The target is an NlpC/P60 domain-containing protein from Campylobacterales.

Target sequence: MKILKSFFFILALVSTLFEYLSAESSTNSNDALLSLAKSKLGSPYVYAKTGPNSFDCSGFVYYVFNKNNIQVPRTSIAQSKIGRKITRDKIKRGDLVFFDTSLKGHVNHSGIYLGNGKFIHASSGRANSVTISNIDGWYKDKFKWGINRK

Starting minibinder: MTLDEQFEQQMHALKDAVDEERDALRKALGDAFDEAIEEAFLQRMSEVLRDSRERLKAELEENQ

Predicted structure:
Amino acid sequence: MKILKSFFFILALVSTLFEYLSAESSTNSNDALLSLAKSKLGSPYVYAKTGPNSFDCSGFVYYVFNKNNIQVPRTSIAQSKIGRKITRDKIKRGDLVFFDTSLKGHVNHSGIYLGNGKFIHASSGRANSVTISNIDGWYKDKFKWGINRK
Amino acid sequence: MTLDEQFEQQMHALKDAVDEERDALRKALGDAFDEAIEEAFLQRMSEVLRDSRERLKAELEENQ
């Protein structure tokens, strides 16, 4: 009885450690990608640029993901087609997010979800730079879907 | 509509119009639309977008 109880206790500790190590590894991957993205806050928006010091919307996404060895295409509409579409309520930190800002029926804008209703993107709006915006403000009725690039 | 929202809407619309013009030029020129022409177009359109943005900013902020 004592030996069996010790065995179950050791199994529980190993399972907990495995979950911790798995979560830490996943968090570190997203941390590197999001750390690079945040390091570009304030970089100017410039049409058709892909970095390292200025970006358009899809050029920013292209730069951040490719620097993290995750290939994505250059345009926002092509980026929006590279994986399974994820609804607003299921997007997670590090997912791509896509918008139709002109309400013309197709994707024309992209960014990276930060969690808590926020995303980072190169905006041609008032910020004219890489900035953080609320997905549930002006962008709410323009949101199309998210994509996890894993 | 707020000032920030007016900016977002007008600048996104202008960018979409620039993309449409680029695509039209590429279609009209075919293989003649080379890297040099594309670079010149992109540089000119970046200037137009910047200048249009400055005029919009002045107009919207003056009407505050």
């Amino acid at each position: 009885m004592k030996i069996l109880k010790s065995f179950f206790f050791i199994l529980a500790l190993v399972s907990t450690l495995f979950e911790y190590l798995s979560a830490e590894s996943s968090t570190n991957s997203n941390d590197a990608l999001l750390s690079l993205a945040k390091s570009k806050l304030g970089s100017p928006y410039v049409y058709a640029k892909t970095g390292p010091n200025s970006f358009d919307c899809s050029g920013f996404v292209y730069y951040v993901f490719n620097k993290n060895n995750i290939q994505v295409p250059r345009t926002s509409i092509a980026q929006s087609k590279i994986g399974r579409k994820i609804t607003r309520d299921k997007i997670k930190r590090g997912d791509l997010v896509f918008f139709d800002t002109s309400l013309k029926g197709h994707v024309n804008h992209s960014g990276i979800y930060l969690g808590n209703g926020k995303f980072i993107h190169a905006s041609s709006g008032r910020a004219n730079s890489v900035t953080i915006s609320n997905i549930d403000g002006w962008y709410k009725d323009k949101f199309k879907w998210g994509i996890n690039r894993k | 509509m707020t000032l920030d929202e007016q900016f977002e809407q007008q600048m996104h619309a202008l960018k979409d119009a620039v993309d449409e013009e680029r695509d039209a030029l590429r279609k009209a020129l075919g293989d003649a639309f080379d890297e040099a022409i594309e670079e010149a177009f992109l540089q000119r359109m970046s200037e137009v977008l910047r200048d249009s943005r400055e005029r919009l900013k002045a107009e919207l902020e003056e009407n505050q």

All structures and binding effects described here are computed predictions, not measurements.

## Mutant 1: M11H

M11, on the binder's first helix, rests against the target's S124. M11H is predicted to be damaging, so the starting design remains the template, the best design so far on which each mutant is built. The mutant cannot be placed reliably on the target, so its contacts offer no explanation.

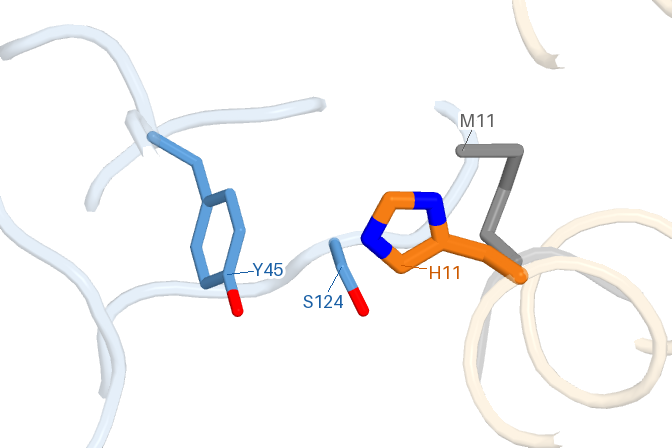
M11H near the target's Y45 and S124, with the old side chain in gray, the new one in orange and target residues in blue. Only one of the repeated predictions is pictured each time, with dashes for its possible hydrogen bonds; the text goes by what most predictions agree on, which may be fewer bonds.

## Mutant 2: S46N

On the binder's second helix, S46 only grazes the target's Y47. S46N scores above the template and is carried forward. Asparagine packs against Y47 and hydrogen-bonds to its backbone, probably because the longer amide spans a gap that serine cannot. Elsewhere, binder H12 gains a hydrogen bond to target Y139, and binder R22 settles against Y47.

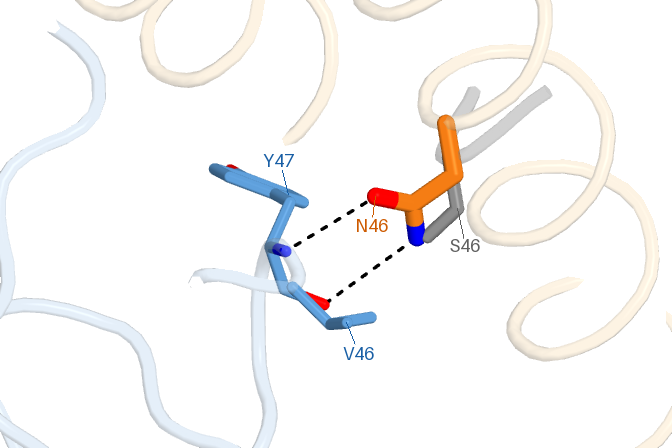
S46N beside the target's V46 and Y47.

## Mutant 3: K15R and R22H

K15 and R22, both on the first helix, lie against the target's Y47, and K15 also hydrogen-bonds to the backbone of target N108. Together, K15R and R22H are predicted to be advantageous, and both join the template. R15 keeps the backbone bond but leaves Y47, while H22 both packs against that tyrosine and hydrogen-bonds to it. The added bond may explain the gain, though neither edit is tested alone.

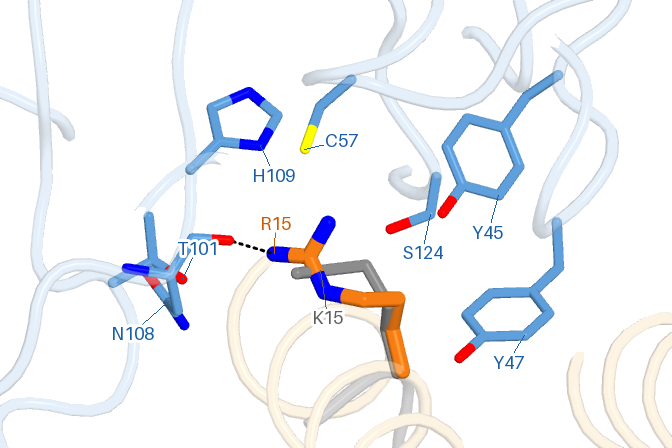
K15R among target residues including Y47, N108 and H109.

## Mutant 4: D4K

D4K reverses the charge of a first-helix residue that forms a salt bridge with the target's R126. The predicted effect is neutral, and the template keeps D4. Lysine packs against R126 despite their like charges, which suggests that this salt bridge contributes little.

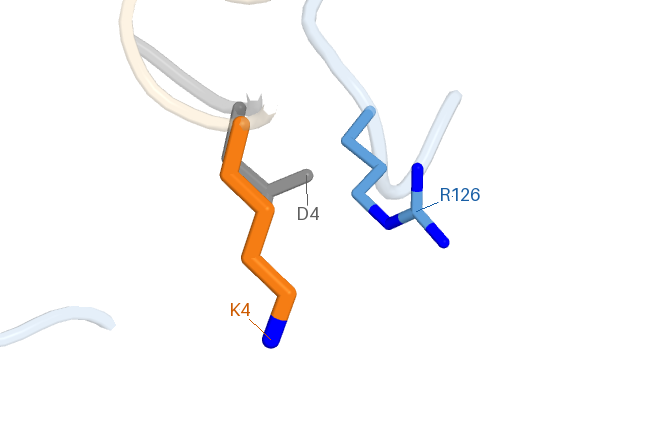
D4K next to the target's R126.

## Mutant 5: E8Y and L49D

On the first helix, E8 contacts the target's G125 and W138 and hydrogen-bonds to its Y139 and R126 backbone. On the second, L49 leans on target Y47. With E8Y and L49D, the mutant scores far below the template and is dropped. No reliable bound structure emerges. Losing glutamate's hydrogen bonds could be costly, as could putting a charge where leucine meets an aromatic ring.

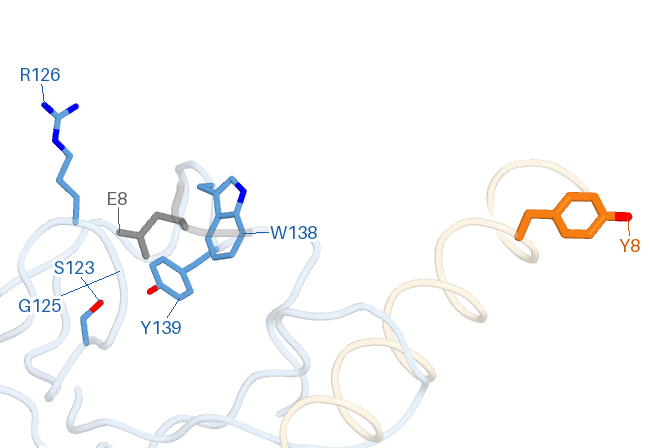
E8Y laid onto the template's pose, near the target's G125, R126, W138 and Y139.

## Mutant 6: L42F and R53G

Both edits fall on the second helix, where L42 packs against the target's Y47 and A48. R53 touches target N128 and hydrogen-bonds to the backbone of target S124 and G125. The pair's predicted effect is negative, and the template stands. F42 keeps leucine's partners, whereas G53 makes no lasting contact, and binder H22 loses its bond to Y47. Removing arginine's bonds is a likely cause, and glycine may also loosen the helix, but the edits are not separated.

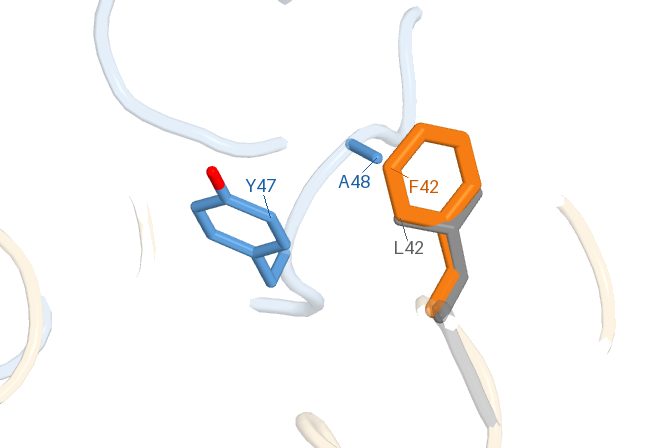
L42F beside the target's Y47 and A48.

## Mutant 7: E20R

In this template, first-helix E20 makes only glancing contact with the target's K104. E20R is predicted to be tolerated, but is not adopted. Arginine finds no stable partner, so the position seems to matter little.

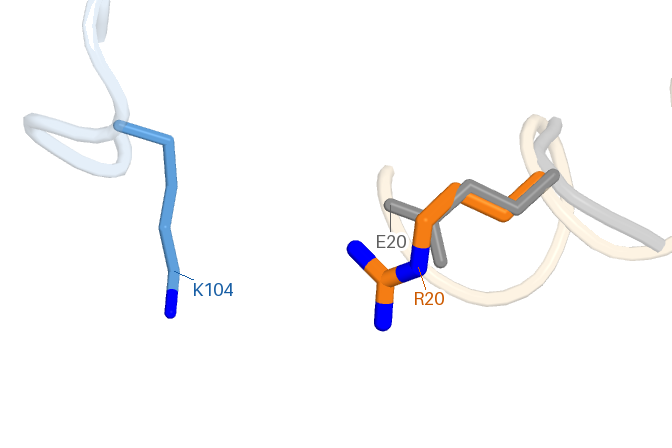
E20R near the target's K104.

## Mutant 8: L42I and N63Q

L42 sits against the target's Y47 and A48, while N63, at the end of the second helix, has no regular contact. The combination of L42I and N63Q scores above the template and replaces it. I42 touches the same residues, Q63 stays free, and binder D19 stops packing against Y47. Isoleucine's branching may fit better, but the contacts do not explain the gain or assign it to either edit.

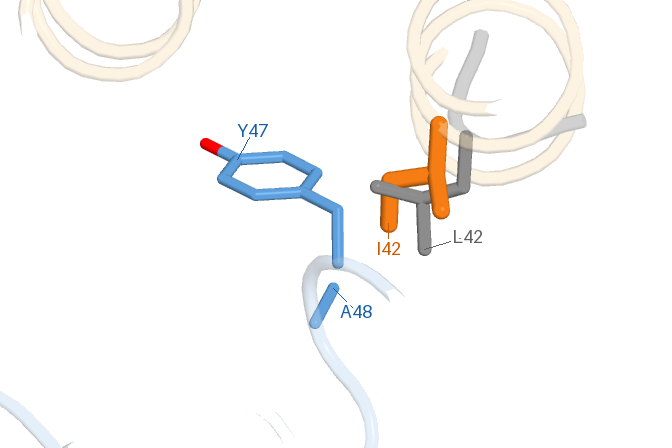
L42I with the target's Y47 and A48.

## Mutant 9: L3K

L3, near the start of the first helix, has no persistent target contact in the current template. L3K scores about level and is not kept. Lysine is equally unengaged, presumably leaving its charge in solvent.

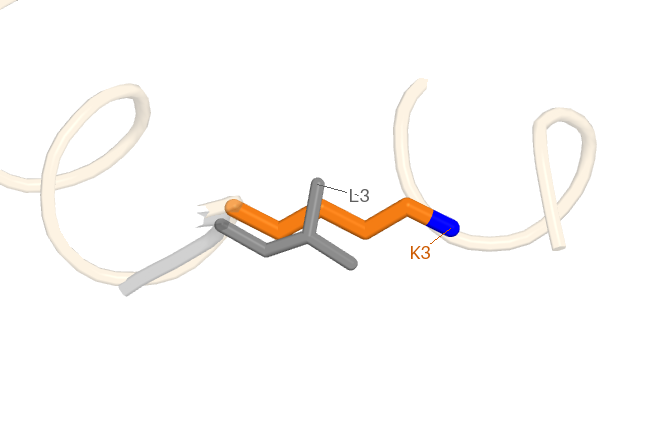
L3K, with no target residue close enough to be drawn.

## Mutant 10: H12K

First-helix H12 nestles among the target's T101, H109 and W138, hydrogen-bonding to its T101 and Y139. H12K is predicted to be damaging, so histidine stays. Lysine still touches H109 but shifts toward target N108, bonding to its backbone, and binder E20 loses a salt bridge to target K104. A flexible chain apparently cannot reproduce the ring's combination of packing and directed hydrogen bonds.

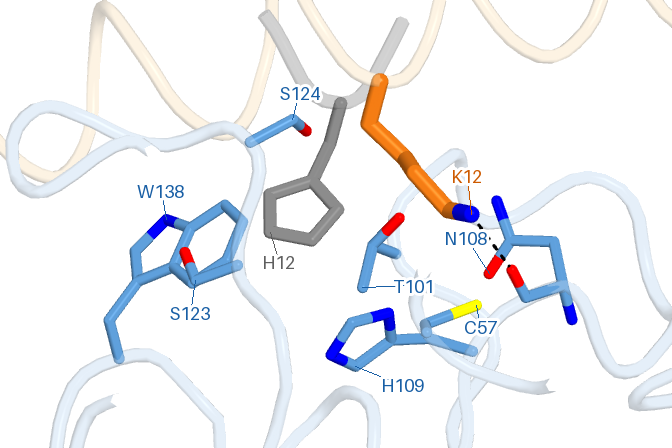
H12K among target residues including T101, N108, H109 and W138.

## Mutant 11: E8D and N46F

E8 hydrogen-bonds to the target's Y139 and R126 backbone, and N46 to its Y47 backbone. E8D with N46F has a negative predicted effect, and neither is retained. The shorter D8 keeps the R126 bond and the packing on target G125 and W138, but loses Y139. F46 moves from Y47 to target V46, while binder M45 comes to touch Y47. Each edit removes a hydrogen bond, so either could be responsible.

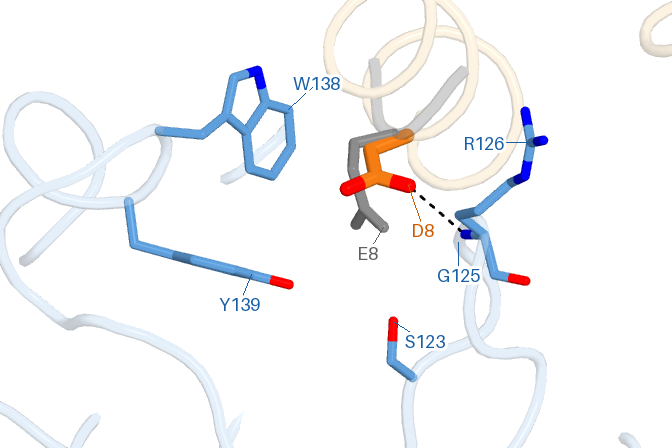
E8D near the target's G125, R126, W138 and Y139.

## Mutant 12: E8Y and E20D

E8Y again replaces the glutamate bonded to target R126 and Y139, and E20D shortens the one now salt-bridged to target K104. This mutant scores below the template and is set aside. Y8 packs against the target's G125 and W138 without those hydrogen bonds, and D20 hardly reaches K104. Since E20R is tolerated in an earlier template, position 8 is the likelier cause, though the lost salt bridge may contribute.

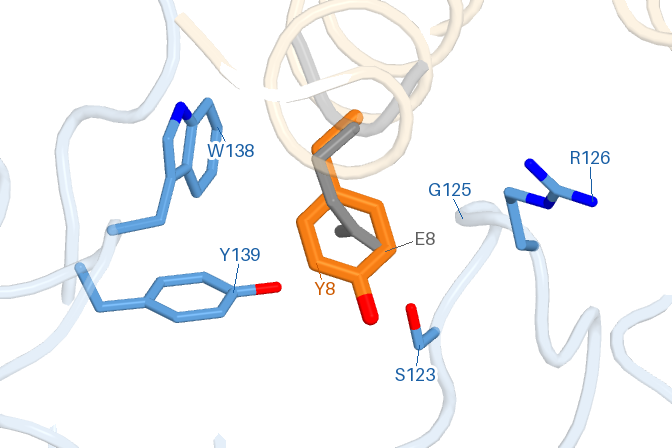
E8Y beside the target's G125, R126, W138 and Y139.

## Mutant 13: H12R and R53F

H12 hydrogen-bonds to the target's T101 and Y139, and R53 to its N128 and the backbone of its S124 and G125. Making H12R and R53F together is predicted to be severely damaging, and the template is unchanged. R12 engages only target H109, while F53 rests on target R126 and N128 without hydrogen bonds. Binder D4 also loses its salt bridge to R126. Disrupting polar anchors on both helices at once plausibly accounts for the large drop.

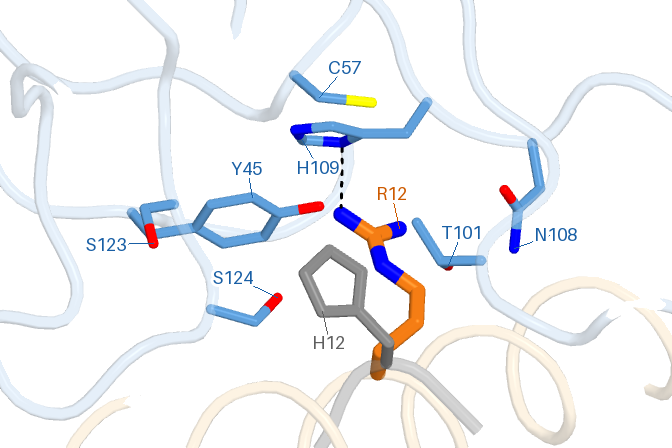
H12R among target residues including T101, N108 and H109.

## Mutant 14: D4R and R15Q

D4 pairs with the target's R126, and R15 bonds to the backbone of its N108. D4R plus R15Q is predicted to be tolerated, without displacing the template. R4 packs against R126, and Q15 hydrogen-bonds to target Y45 instead of N108. The new contacts may roughly offset the lost ones.

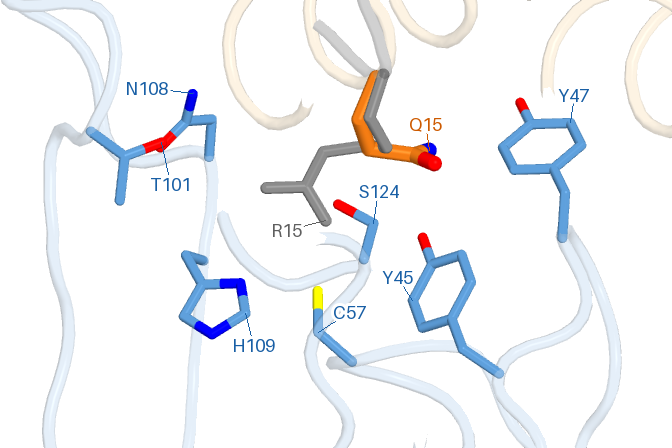
R15Q near target residues including Y45, Y47 and N108.

## Mutant 15: E5R and R15Q

Here R15Q, at the residue bonded to target N108, accompanies E5R, at a first-helix residue lying against target W138. The predicted effect is negative, and both are discarded. R5 still touches W138, and Q15 bonds to the target's Y45 and S124. The previous mutant casts suspicion on E5R, perhaps for its charge reversal, but the contacts show no clear cause.

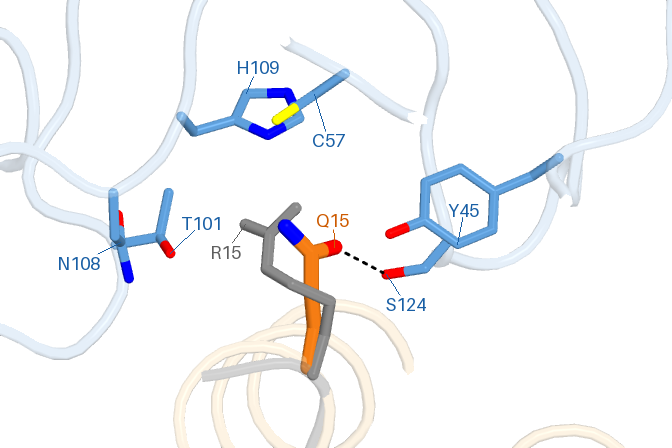
R15Q near target residues including Y45, N108 and S124.

## Mutant 16: A13D

First-helix A13 just brushes the target's S102. A13D has a positive predicted effect and enters the template. Aspartate hydrogen-bonds to S102, taking over that role from binder D16. Binder Q9 also gains a bond to the backbone of target T101, and binder R15 packs against target S124. A carboxylate suits the serine hydroxyl and may help seat the helix along this loop.

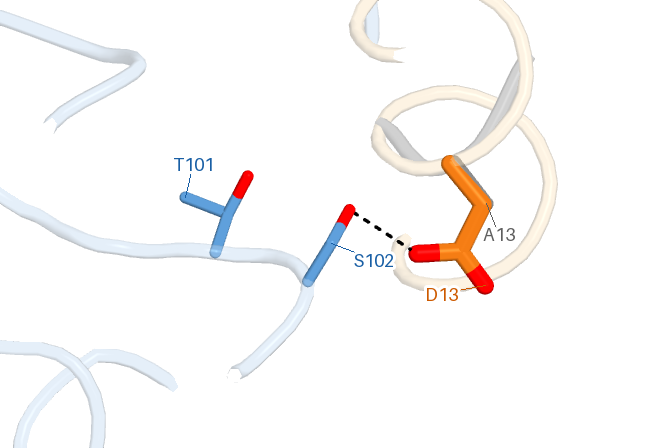
A13D beside the target's T101 and S102.

## Mutant 17: V18M

V18 packs against the target's Y47 from the first helix. V18M scores about the same as the template, which keeps valine. Methionine preserves the contact, and binder M45 also meets Y47, suggesting that extra nonpolar bulk adds little here.

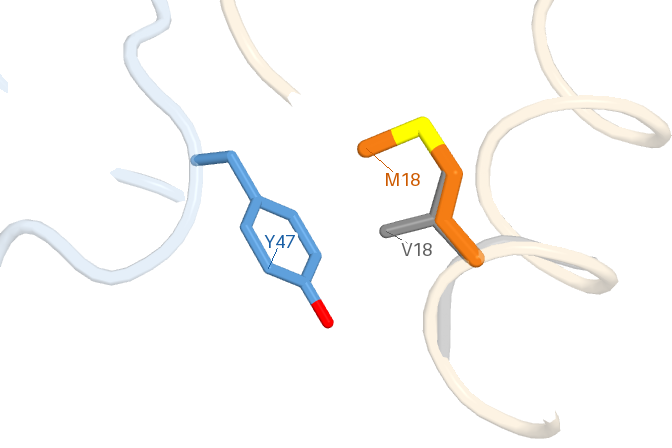
V18M next to the target's Y47.

## Mutant 18: D23A

D23, further along the first helix, has no consistent target partner. The predicted effect of D23A is neutral, and the edit is left out. Alanine makes no lasting contact either, as expected for a position outside the interface.

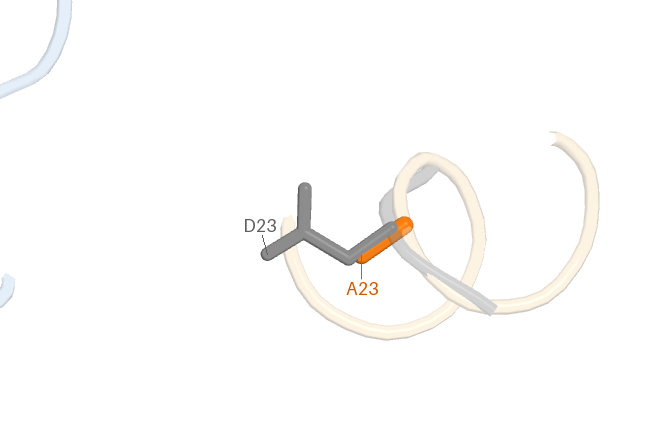
D23A, with no target residue near enough to show.

## What the predictions favor

The best design is mutant 16, which carries A13D, K15R, R22H, L42I, S46N and N63Q. It scores far above the starting design, and its interface is modelled with confidence.

Final sequence: MTLDEQFEQQMHDLRDAVDEEHDALRKALGDAFDEAIEEAFIQRMNEVLRDSRERLKAELEEQQ

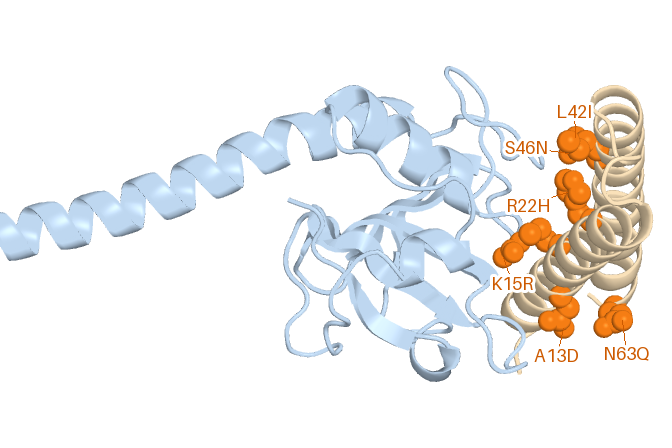
The final complex, with the target in pale blue, the binder in pale orange and side chains that differ from the start as orange spheres.

The predictions favor polar side chains of the right length and shape to hydrogen-bond with the target's loops. Single edits give the clearest support to binder H12 between target T101 and Y139, D13 at target S102, and N46 at the backbone of target Y47. Binder E8, reaching target R126 and Y139, and R53, holding the backbone of target S124 and G125, also appear important, although that evidence comes from paired edits.

Around target Y47, the favored design combines nonpolar packing from binder V18, I42 and L49 with hydrogen bonds from D19, H22 and N46. Binder R15 and D16 add polar contacts to target N108.

Binder positions 3, 4, 18, 20 and 23 each accept a substitution with little predicted change. The predictions argue against histidine at binder position 11 and long basic side chains at 12. Less directly, they disfavor arginine at 5, an acid at 49, and replacing the hydrogen-bonding side chains at 8, 46 or 53 with shorter or aromatic ones.